# Side-chain swaps in a minibinder against a VbhA domain protein

The target is an antitoxin VbhA domain-containing protein from Actinomycetes.

Target sequence, possibly a single domain: MDTFDIEQRWPDLFEGLEPSQREIVLDTLALGWHEGNEPTRRVVKNLTDYMRGEISADEYLARAIPLPANA

Starting minibinder: MYKLVKREVNKIHKKYEKLPKSEKTLLKIALDVIALHERLSKEIIKTYSSPKEQERKIVQLPYFIAIGVEKILN

Structure prediction before any mutation:
């Protein structure tokens, strides 16, 4: 398997992250990847939006639930 | 932390698995998920004394909850 390359794959999603925020995002995605969870663009967008403070943790969690209003 | 989160999310799944996945049931699941996040955030603060480690774990927690929820609901 190739190296973990999320920032290279979607560099636009990492714009506006502080260096420490970027480190936490990449570490978090790597931990999930090792557990068999390969992230999609949507997952990375939601996580980086949360990390920048654009959405709350409650909103981030609600987006994981397939509600008609969230579609 | 991943194993604990999976176990707690599975408890929520079992609570509602026999109910139709109506909008009402999904909203109840969302509320239970938000409450789980709050409970586990408090456990992180109690478990770790380092502010830096607490911050990292608290930030990572919503991601692990979300991927667990998506696996059981999607």
């Amino acid at each position: 398997m190739d190296t973990f390359d999320i920032e290279q794959r979607w560099p636009d999603l990492f714009e506006g992250l502080e260096p420490s925020q970027r480190e936490i995002v990449l570490d978090t995605l790597a931990l999930g990847w090792h557990e068999g969870n390969e992230p999609t663009r949507r997952v990375v967008k939601n996580l980086t939006d949360y990390m920048r403070g654009e959405i709350s943790a409650d909103e981030y969690l609600a987006r994981a639930i397939p509600l008609p209003a969230n579609a | 932390m991943y194993k604990l989160v999976k176990r707690e999310v599975n408890k929520i799944h079992k609570k509602y698995e026999k109910l139709p996945k109506s909008e009402k049931t999904l909203l109840k699941i969302a509320l239970d998920v938000i409450a789980l996040h709050e409970r586990l955030s408090k456990e992180i603060i109690k478990t770790y004394s380092s502010p830096k480690e607490q911050e990292r774990k608290i930030v990572q927690l919503p991601y692990f909850i979300a991927i667990g929820v998506e696996k059981i609901l999607n």

All structures and effects on binding described here come from computation, not experiment.

## F64W and A66M

In binder helix 3, F64 touches target L31 and A66 touches target Y60. The F64W/A66M variant is predicted to be detrimental, so the starting design remains the running best. W64 adds target G32 and E35, and M66 shifts to target V43 and A64. Binder Q60, Y63 and V69 lose contacts, suggesting that the added bulk unsettles its neighbors.

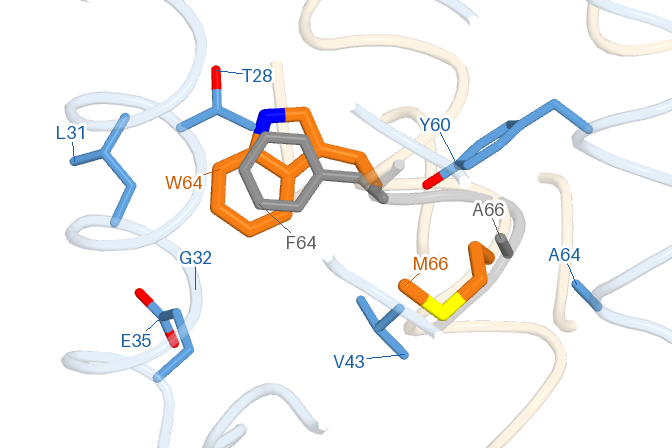
F64W and A66M near target L31, E35, V43 and Y60, with old side chains gray, new ones orange and target residues blue. In every panel, a dashed line is a polar contact in that particular model; some don't hold up in repeat predictions, and the text doesn't count them.

## V33M and Y63Q

Binder V33, in helix 2, meets target L61, while binder Y63 nestles among target T28, L29, V43 and L47. Against the running best, V33M with Y63Q computes as strongly negative for binding. M33 moves to target I65. Q63 hydrogen-bonds to target Y60 but gives up target L29 and V43. Removing a ring from this largely nonpolar patch is a plausible cause, though neither swap is isolated.

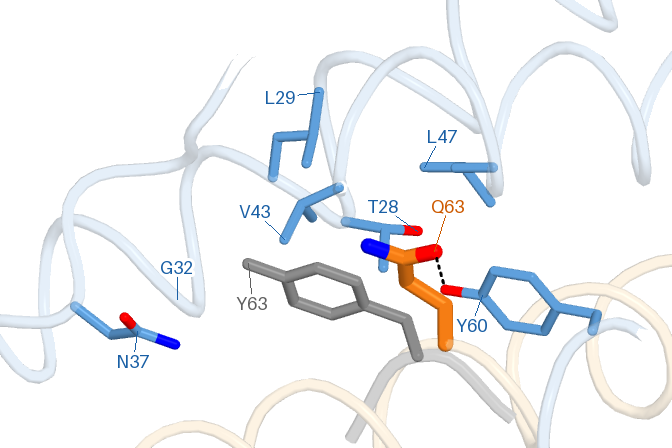
Y63Q among target T28, L29, V43, L47 and Y60.

## E23D

Binder E23, in helix 2, rests against target P68. With E23D in place, the target is predicted to be engaged about as well as by the running best. The shorter acid keeps that contact, so length seems to matter little here. The swap is not kept.

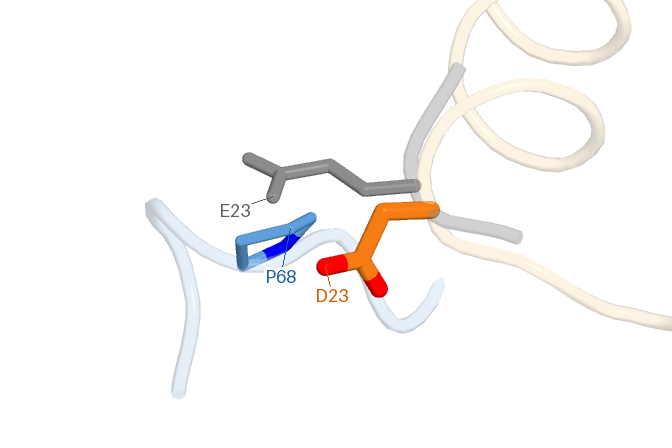
E23D beside target P68.

## V33Q

V33Q puts a polar side chain where the binder's valine touches target L61. Its modelled effect on binding is neutral, and valine stays. Q33 still leans on that leucine and hydrogen-bonds to its backbone, a gain perhaps offset by contacts lost at binder A66 and V69.

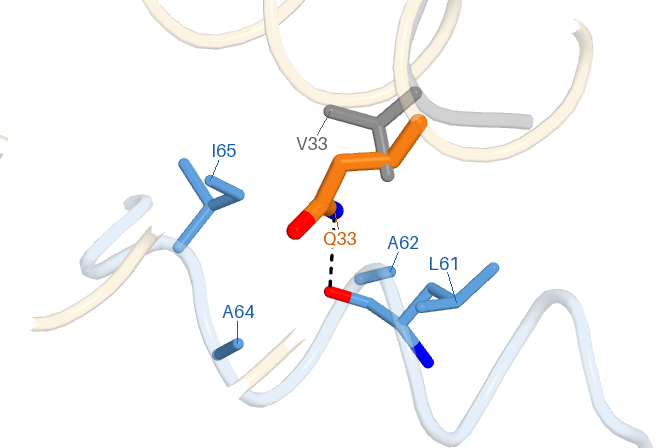
V33Q near target L61, A64 and I65.

## Y63R and F64V

These swaps replace the binder rings that cover target T28, L29, V43 and L47 (Y63) and target L31 (F64). The variant is expected to underperform the running best. R63 retains only target T28 and V43, and V64 scarcely reaches target L31. A new salt bridge from binder K6 to target E35 apparently cannot make up for the reduced nonpolar contact.

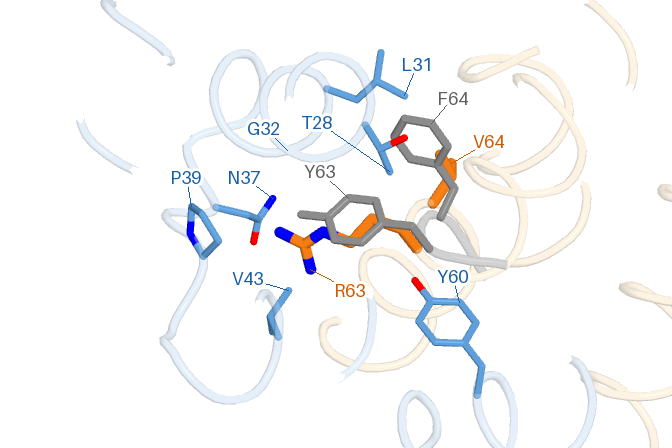
Y63R and F64V near target T28, L31 and V43.

## K71S and N74V

Binder K71, in helix 3, hydrogen-bonds to target N37, and the binder's terminal N74 grazes target A64 and P66. Together, K71S and N74V weaken the predicted interaction. V74 settles against target P66, but S71 has no lasting partner, and binder V69 and E70 leave target A64. Either loss could contribute.

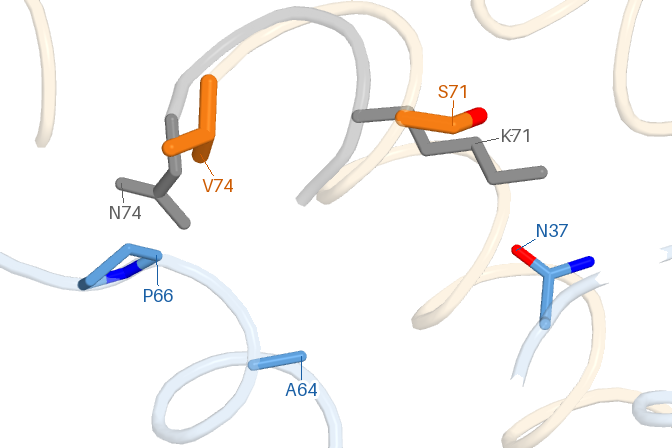
K71S and N74V with target N37, A64 and P66.

## L27P

Binder L27, in helix 2, lies against target L67. The computed verdict on L27P is detrimental. The proline makes no persistent contact, and binder L26 slips from target I65 and L67 to P68. Proline lacks the backbone hydrogen-bond donor a helix uses, so it may also distort this segment.

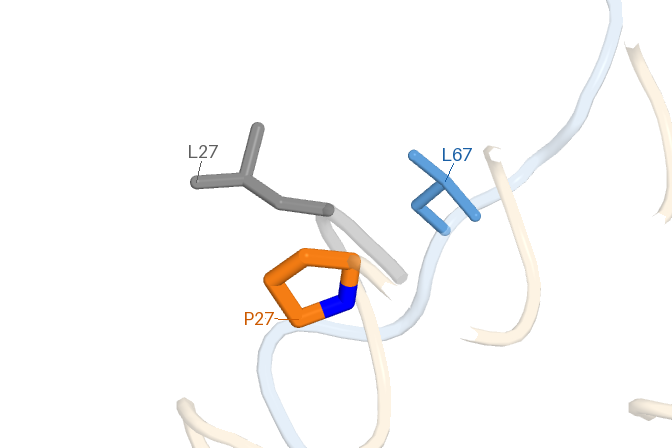
L27P beside target L67.

## R56L and A66Y

In binder helix 3, R56 forms salt bridges with target E23 and D27, and A66 touches target Y60. R56L with A66Y computes as strongly positive for binding, and this variant becomes the running best.

L56 has no stable partner, whereas Y66 hydrogen-bonds to target N46 and lies against target N46, Y60, R63 and A64. The tyrosine plausibly fills space that alanine leaves empty while satisfying a polar neighbor, but the contributions of the two swaps cannot be separated.

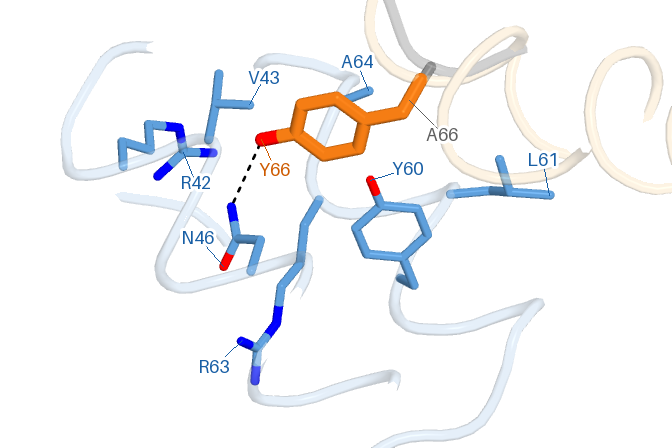
A66Y among target N46, Y60, R63 and A64.

## L26E and L27I

Binder L26 spans target loop residues I65, P66 and L67, the last of which binder L27 also meets. With L26E and L27I in place, predicted engagement is far worse than for the running best. E26 keeps only target L67, and I27 has no consistent contact. A charge probably suits this nonpolar loop poorly, and isoleucine's different branching may add to the loss.

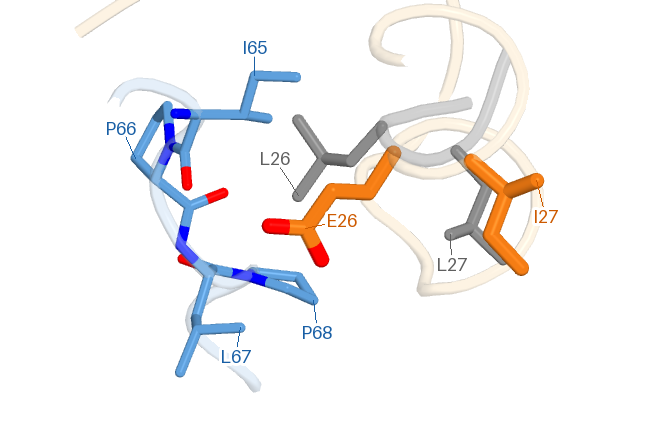
L26E and L27I along target I65, P66, L67 and P68.

## H37F

Binder H37, in helix 2, touches target L61. The predicted effect of H37F on binding is unfavorable, although F37 keeps that contact and adds target A57. Binder E38 now sits close to target D58, and repulsion between these acids may outweigh the extra packing.

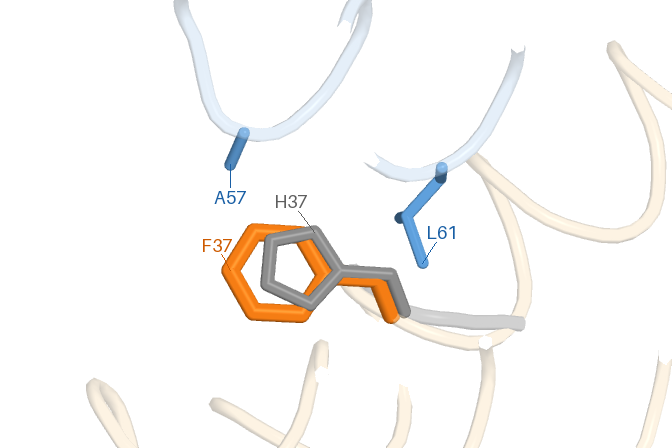
H37F next to target A57 and L61.

## Y66W

Y66W enlarges the binder ring that hydrogen-bonds to target N46 and contacts target Y60, R63 and A64. In the model, the variant underperforms the running best by a wide margin. W66 touches the same residues plus target V43, but the hydrogen bond disappears. The site appears to reward tyrosine's hydroxyl and shape more than sheer size.

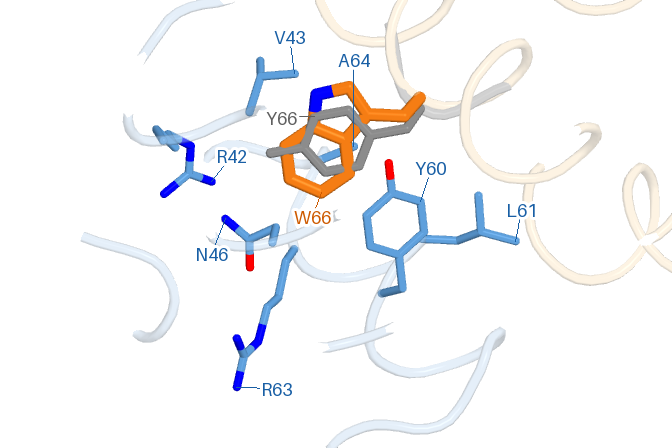
Y66W among target V43, N46, Y60, R63 and A64.

## P62A

Binder P62 sits within helix 3, against target Y50 and Y60. P62A strengthens the predicted interaction and joins R56L and A66Y in the running best. A62 touches only target Y60, but binder E55 and V59 gain target I24, and binder I34 gains target L61. Removing proline may let the helix seat more evenly.

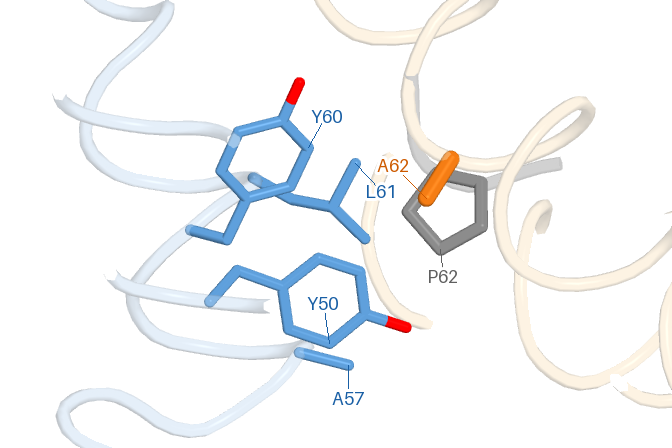
P62A near target Y50, Y60 and L61.

## L26V and Y63R

Binder L26 covers target I65, P66 and L67, and binder Y63 covers target T28, L29, V43 and L47. The L26V/Y63R variant is predicted to be highly detrimental. V26 reaches only target P68, and R63 only target T28. Uncovering both nonpolar patches at once probably explains the size of the drop.

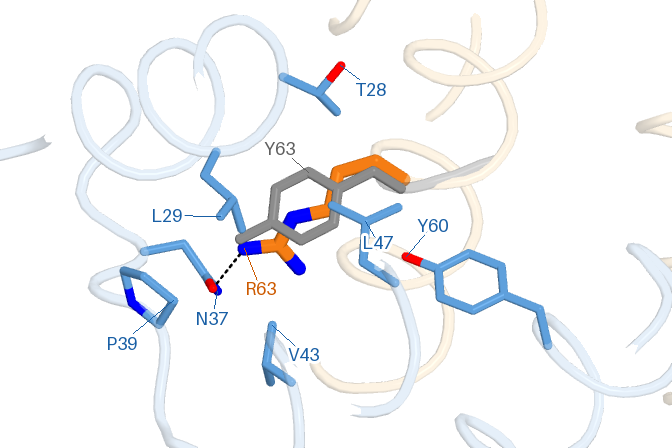
Y63R with target T28, L29, V43 and L47.

## I45E and E55K

Binder I45, in helix 2, has no regular target partner, while binder E55, in helix 3, touches target I24. Against the running best, I45E with E55K computes as flat for binding and is not carried forward. E45 stays off the interface and K55 only brushes target I24, suggesting that both positions are peripheral.

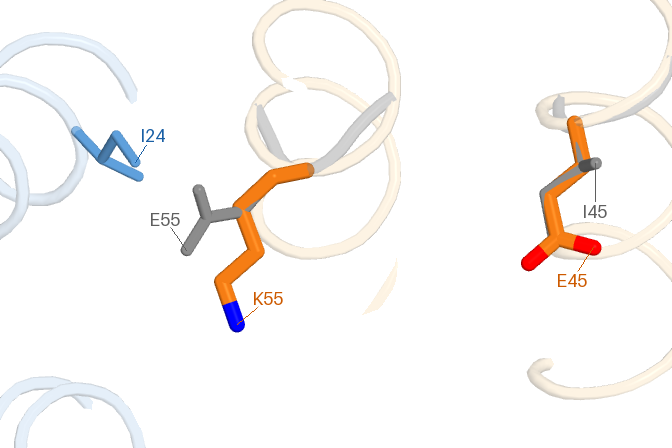
I45E and E55K, shown with target I24.

## Y2H

Binder Y2, in helix 1, leans on target E35 and hydrogen-bonds to target N37. With Y2H in place, modelled engagement roughly matches the running best, which is unchanged. H2 both touches and hydrogen-bonds to target E35, so one polar contact seems to stand in for another.

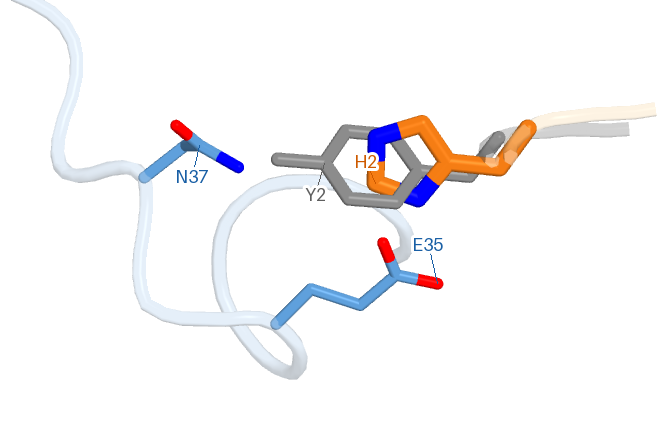
Y2H beside target E35 and N37.

## Y66L and I67Y

In the running best, Y66 hydrogen-bonds to target R42 and N46 and also contacts target V43, Y60, R63 and A64. Binder I67 touches target N37. The expected effect of Y66L with I67Y on binding is severely detrimental. Y67 spreads over target G32, N37, E38 and P39 and forms backbone hydrogen bonds there, but L66 keeps only target A64. As Y66W also suggests, the tyrosine at 66 is probably hard to replace.

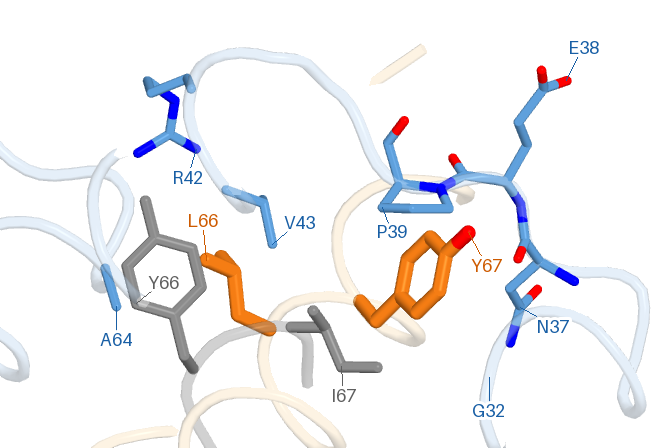
Y66L and I67Y near target N37, E38, R42 and A64.

## The final design

The best design overall carries R56L, P62A and A66Y, and is predicted to bind far better than the start, with a confidently modelled interface.

Final sequence: MYKLVKREVNKIHKKYEKLPKSEKTLLKIALDVIALHERLSKEIIKTYSSPKEQELKIVQLAYFIYIGVEKILN

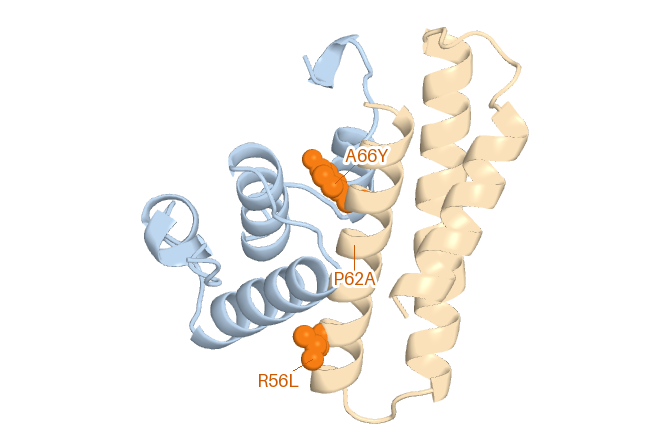
The final complex, with the target pale blue, the binder pale orange and the side chains from R56L, P62A and A66Y as orange spheres.

## What this target wants from a binder

The predictions favor an interface centered on two tyrosines in binder helix 3. Y66 combines broad packing with hydrogen bonds to target R42 and N46. Y63 covers the patch around target L29, V43 and L47, and every variant replacing it fares worse, though always alongside another swap. In binder helix 2, leucines at 26 and 27 appear to suit the target's nonpolar I65–L67 loop. Alanine is preferred to proline at binder position 62, while positions 2, 23, 33, 45 and 55 tolerate some change.

The predictions disfavor proline at binder position 27, tryptophan at 66 and phenylalanine at 37. Paired swaps also argue, less directly, against polar or charged replacements at 26 and 63, and for keeping binder F64 and K71. Added contacts alone are a poor guide, since several larger side chains touch more of the target while predicted binding falls.